Fitting a minibinder to a TetR-like domain

A phenylalanine sits on one of this target's helices, and the starting binder gathers nonpolar side chains around its ring. The target is a tetracyclin repressor-like C-terminal domain-containing protein from Actinomycetes, and the binder is a helical miniprotein of 84 residues. Every structure and binding effect here is computed rather than observed.

Target sequence: MSHSGTSLEHNVTEEAVRTFKLTTIRVMENLGAAVARRYPKLTEREAFELVAVAAGLAGMLYPSANPPPVLVELYAKDPEVAAACIPFEPTLKRALAVFAAGLPAVR

Starting binder: MKPDDIEDVFYYALSDDDDDDIDIDLEALIEALSELIKSTKNKDTKKFLKKKLKIIKKALKSGDPKDKLRAIFIMAAIIFRVLN

Folding the sequences together gives this model.
């Protein structure tokens, strides 16, 4: 009976996921380096952290398409709740400005 | 830093005409996402990813720093929401 350990089969999905994640990280690193060139008060590491936080907050605070179905129903039933939603872009910009100002202070 | 200053920092970083790294990265992202879509079996996930690919392709074609920044954040969101 042959040894089964010679298979190097990779799930095409797994390879595609790995490549996409690594490409994403490279994009964020290059953006961070560019940010550090334009805003030298931050180190390259701090600029990458700012980019990573920006991406994370953007992904969490503003769904890419529509709010979850339970919230869609709530907003349709109660316009006052819908009107109370925090404005996404001004809040994101304010949070990032605070984060960028704080990074040198916590070195 | 004021909120408008942070926006300028990102937009200036994305507007560097002598630095092609971001544009090359966006081209690589389009290829990687296209392969991910081919490898995705779930119909709803595949449809979601195709929608995001269209936005990223438009961002590269437009050259607008706002569109490029949005594309970068969309790709990060894919990692956190779909691939995790």

That phenylalanine is target F20, covered by binder helices 2 and 4, while helix 1 lies across target L31, Y39 and L96. All mutations are in the binder, and each variant is built on and compared with the running best.

Problem: How do I72R and A77T look for predicted binding?

Solution: Very poor; it deteriorates sharply, and both are dropped. In helix 4, I72 packs against target V27 and L31, and A77 grazes target G59. The variant has no reliable pose, though placing a charge against nonpolar residues is a plausible cause.

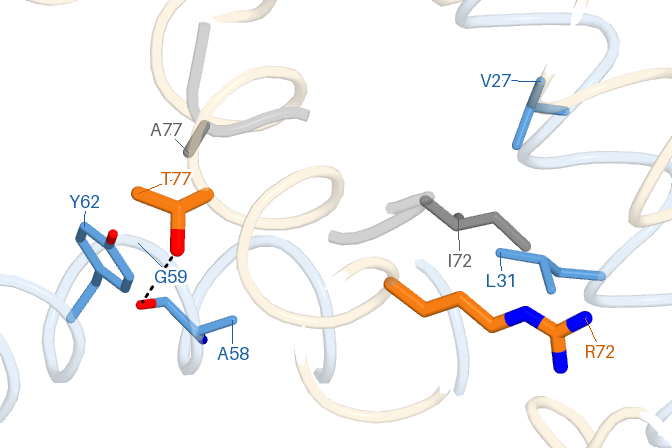
I72R and A77T near target V27, L31 and G59, with old side chains gray, new ones orange and target residues blue. Each close-up shows one of several predicted models, with close polar atoms joined by dashes; the text follows the consensus of the predictions, so the two can differ.

Problem: Should D21P, A28K and F73S be considered a gain-of-binding variant?

Solution: Yes, it gains predicted binding and becomes the running best. Positions 21 and 28 in helix 2 make little contact before or after. In helix 4, F73 rests on target A54, A55 and A58, whereas S73 hydrogen-bonds to the A55 backbone, and the pose shifts. A small side chain may suit this alanine-rich surface, but the three mutations share the credit.

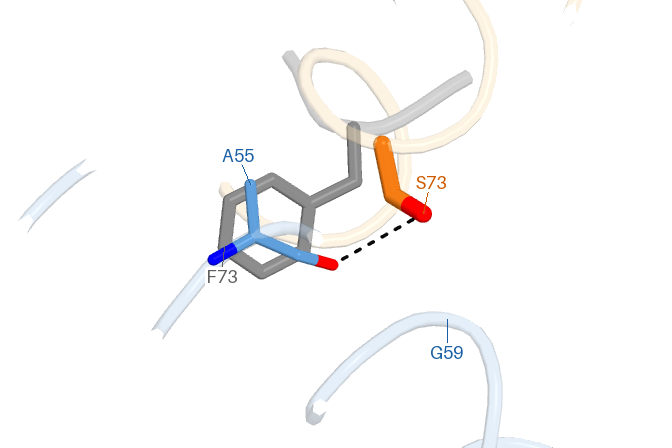
F73S near target A55 and G59, with the old binder laid onto the new pose.

Problem: Is the binder predicted to bind better with Y12Q and L36P?

Solution: No, far worse, and neither is kept. Q12 in helix 1 only brushes target R38, where the tyrosine packs. L36 covers target A16, V17 and F20, but P36 reaches just A16. Proline may also distort helix 2.

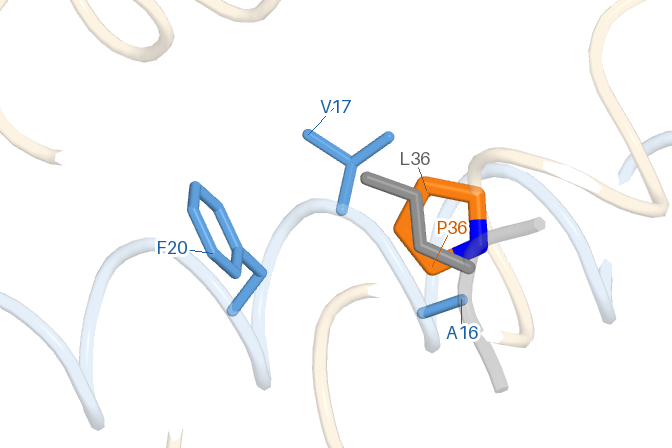
L36P beside target A16, V17 and F20.

Problem: Up, down, or flat: predicted binding after I6V and L33Y?

Solution: Flat, so the running best stands. The shorter V6 in helix 1 keeps target Y39 and A100 while losing L50 and A97. Y33 lies against target F20 as the leucine does, so both sites seem to have some latitude.

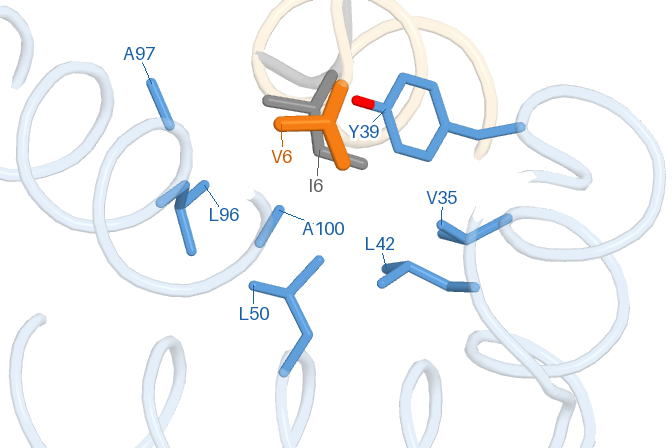
I6V among target Y39, L50, A97 and A100.

Problem: How do L29I, K66F and A76V look for predicted binding?

Solution: Unremarkable, with binding about the same, and none is kept. I29 in helix 2 keeps target T23 and trades F20 and T24 for V27. In helix 4, F66 moves from target A65 and F88 to E89, L92 and K93, while V76 reaches target M28. New packing evidently does not guarantee a gain.

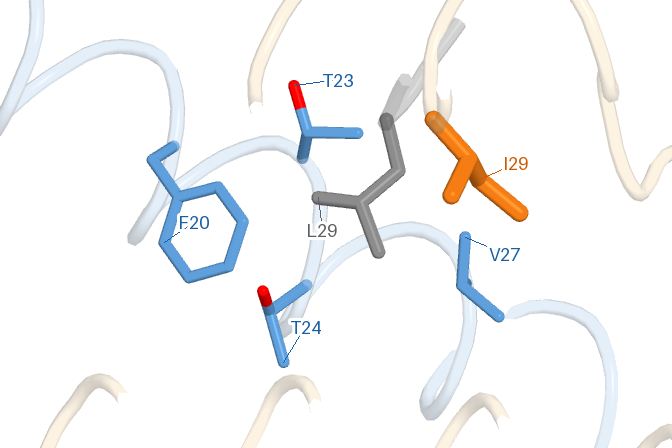
L29I beside target F20, T23, T24 and V27.

Problem: Should F10Y and L83I be considered a gain-of-binding variant?

Solution: No, it loses predicted binding heavily and is discarded. F10 in helix 1 fills a pocket of target L31, L50, V51, A54 and L96, but Y10 finds no stable contact. I83 retains the leucine's contacts with target V17, F20 and K21, so suspicion falls on a hydroxyl ill suited to a nonpolar pocket.

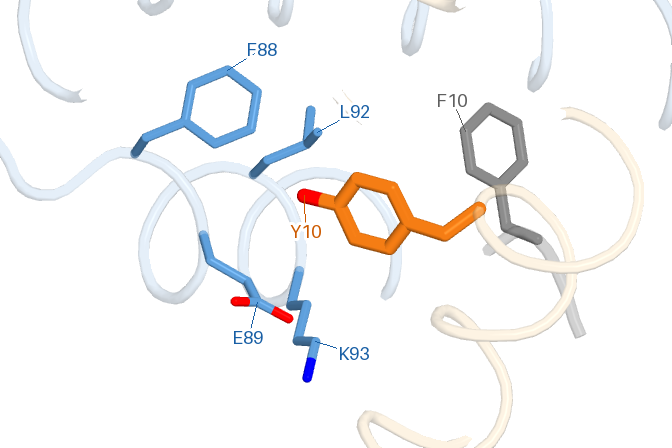
F10Y with target F88, E89, L92 and K93, the old binder laid onto the new pose.

Problem: Is the binder predicted to bind better with K41L and M75I?

Solution: No, worse, and both are dropped. The loop residue K41 forms a salt bridge with target E9, which leucine cannot. I75 in helix 4 keeps target F20 and adds T24. The lost charge pair may be responsible, though it is not tested alone.

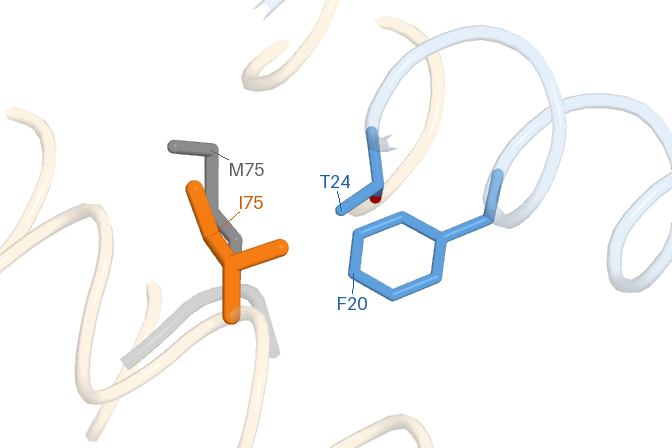
M75I beside target F20 and T24.

Problem: Up, down, or flat: predicted binding after K2P and Y12Q?

Solution: Down, so neither stays. K2, near the N-terminus, packs against target R38 despite their like charges, and P2 loses that contact. Q12 does pack on R38 this time. Both variants with Y12Q fall, hinting that a ring suits the arginine better.

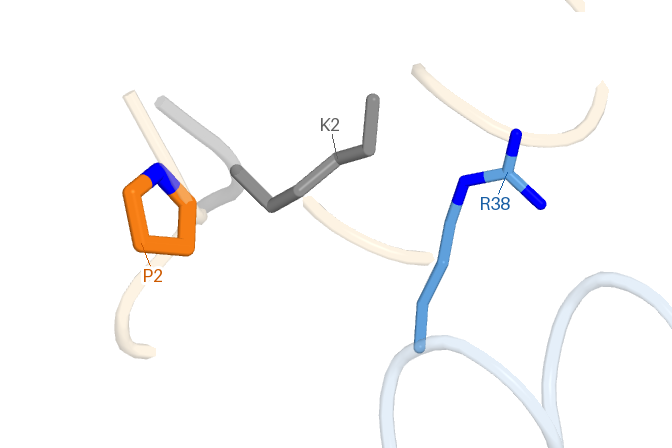
K2P near target R38.

Problem: How does I6M look for predicted binding?

Solution: Poor; it deteriorates, and isoleucine stays. M6 holds target Y39, L50 and A100 but loses A97. Valine also loses A97 without a penalty to its variant, so the contacts don't explain this. Perhaps the site prefers a compact, branched side chain.

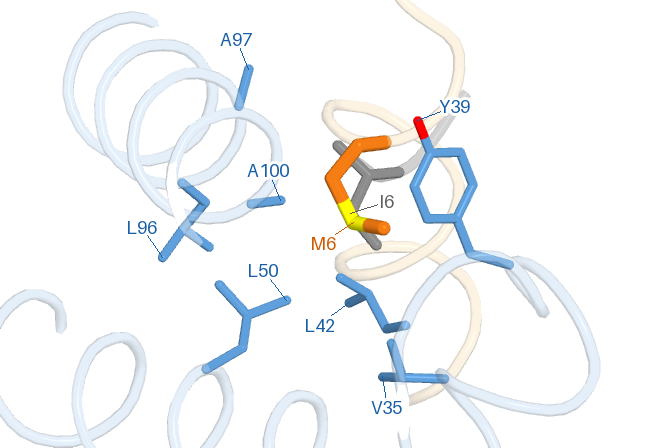
I6M among target Y39, L50, A97 and A100.

Problem: Should L14Y and I79V be considered a gain-of-binding variant?

Solution: No, the predicted loss is large, and both are dropped. Y14 in helix 1 still touches target L31, but binder F10 no longer does, possibly through crowding. V79 in helix 4 keeps target F20 and T24 but falls short of K21. Either change could matter.

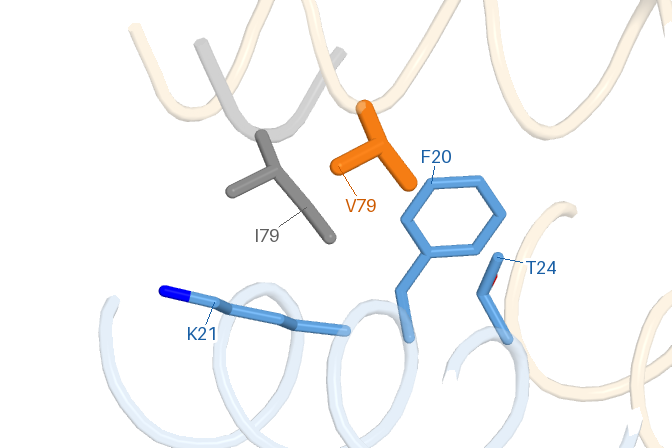
I79V beside target F20, K21 and T24.

Problem: Is the binder predicted to bind better with F10W and R70M?

Solution: No, worse, and the running best stands. W10 touches the same pocket residues as phenylalanine, and M70 in helix 4 keeps target Y62 while adding F88. These contacts leave the decline unexplained, although tryptophan may fit too tightly.

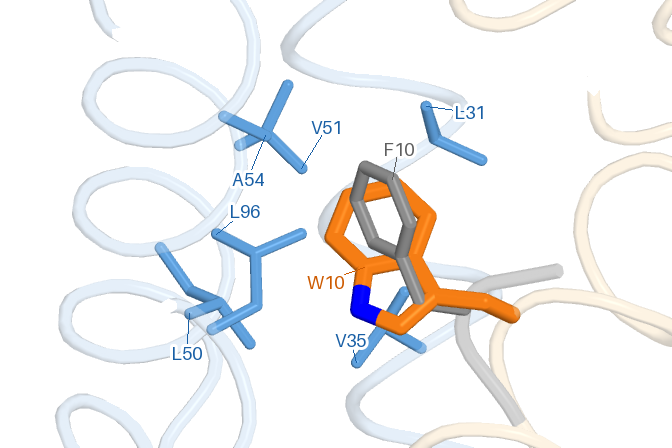
F10W among target L31, L50, V51, A54 and L96.

Problem: Up, down, or flat: predicted binding after F10K and L29Y?

Solution: Far down, and neither is kept. K10 leaves the pocket and merely grazes target K93 as the pose shifts. Y29 keeps target F20 and T24, exchanging T23 for V27. The cost of burying a charge probably keeps lysine out, though the bulkier Y29 may contribute.

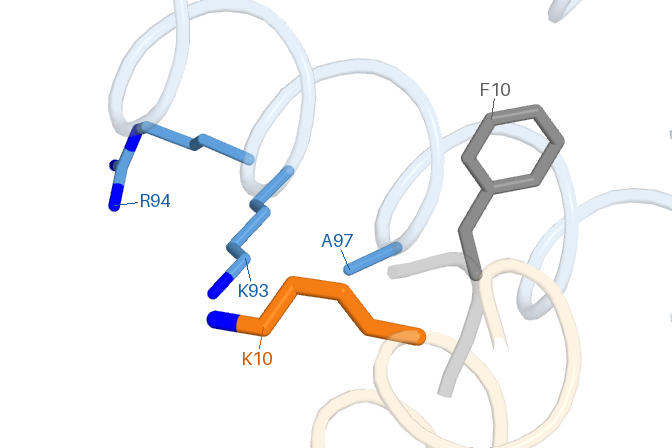
F10K near target K93, R94 and A97, with the old binder laid onto the new pose.

Problem: How does L29A look for predicted binding?

Solution: Promising: it improves, making this the running best. Alanine keeps target T23 and gives up F20 and T24. Contacts alone don't explain the gain, but a smaller side chain may ease crowding between the helices, consistent with neither the isoleucine nor the tyrosine variant helping.

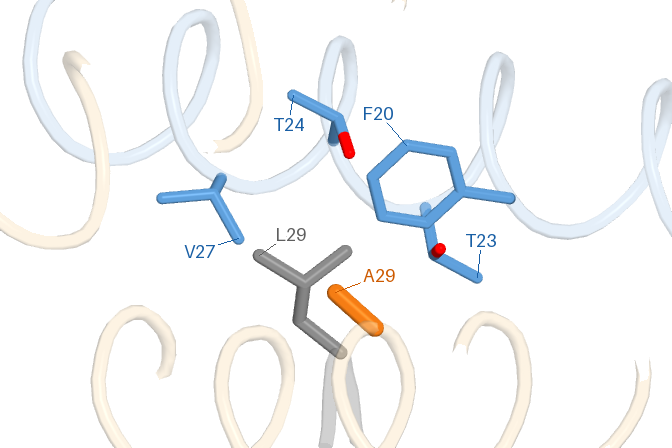
L29A beside target F20, T23, T24 and V27.

Problem: Should E7L and A76R be considered a gain-of-binding variant?

Solution: Yes, it gains predicted binding, and both carry forward. L7 in helix 1 replaces a salt bridge to target K93 with packing on L92, K93 and L96. A76 only skims target T24, whereas the long R76 reaches M28 and A52. Binder Y11 also gains a hydrogen bond to target E89. Fuller coverage of nonpolar surface may explain the pair's benefit.

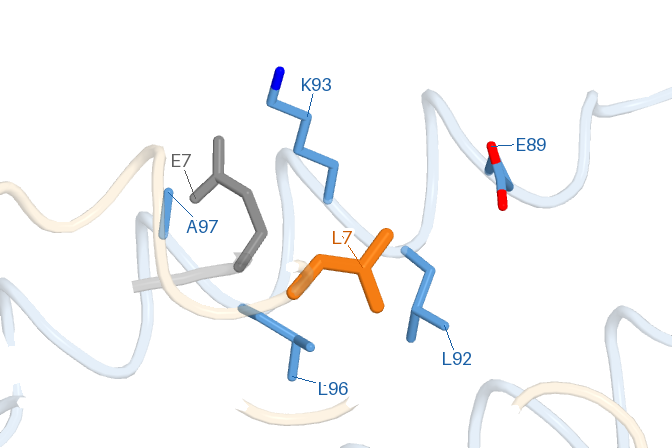
E7L beside target L92, K93 and L96.

Problem: Is the binder predicted to bind better with F10I, D25S and M75L?

Solution: No, about the same, so none is adopted. I10 retains only target L50 from the pocket. S25 in helix 2 preserves the hydrogen bond to target N30, and L75 still covers target F20 and T24. In this company, a smaller nonpolar residue at position 10 appears tolerable.

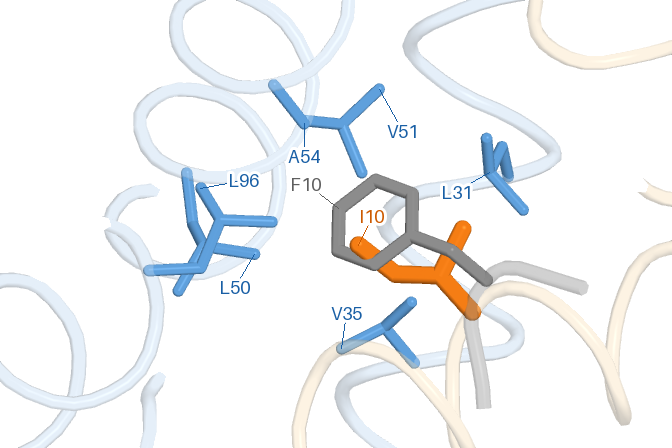
F10I among target L31, V35, L50, V51, A54 and L96.

Problem: Up, down, or flat: predicted binding after M75Q?

Solution: Flat, and methionine stays. Q75 keeps the packing on target F20 and T24 and adds a hydrogen bond to T24. That bond may only repay the cost of taking an amide out of water.

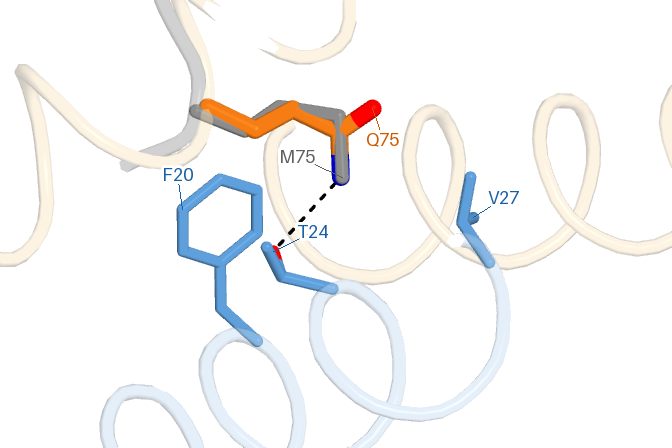
M75Q beside target F20, T24 and V27.

The overall best carries E7L, D21P, A28K, L29A, F73S and A76R. Its modelled interface is confident, and it is predicted to bind far better than the start.

Final binder: MKPDDILDVFYYALSDDDDDPIDIDLEKAIEALSELIKSTKNKDTKKFLKKKLKIIKKALKSGDPKDKLRAISIMRAIIFRVLN

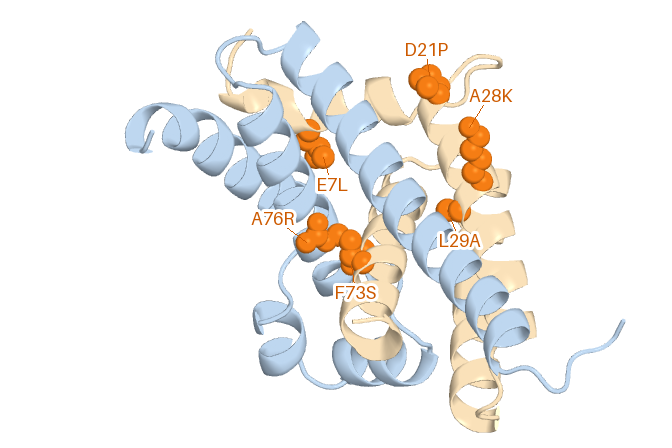
The final complex, with the target pale blue, the binder pale orange and side chains that differ from the start as orange spheres.

The predictions favor nonpolar side chains along binder helix 1: a branched one at 6 against target Y39 and A100, leucine at 7 beside target L96, and phenylalanine at 10 in the pocket around target L50. Binder Y12 and L14 are worth keeping against target R38 and L31. Along the helix bearing target F20, the models favor binder L36, I72, I79 and L83, with a small residue at 29 and some freedom at 75. The best design also pairs a small, polar 73 against target A55 with a long 76 reaching target M28.

The predictions disfavor methionine at binder position 6. With less certainty, since these come paired with other mutations, they also warn against tyrosine, tryptophan or lysine at 10, glutamine at 12, proline at 36, arginine at 72, and losing the salt bridge from binder K41 to target E9.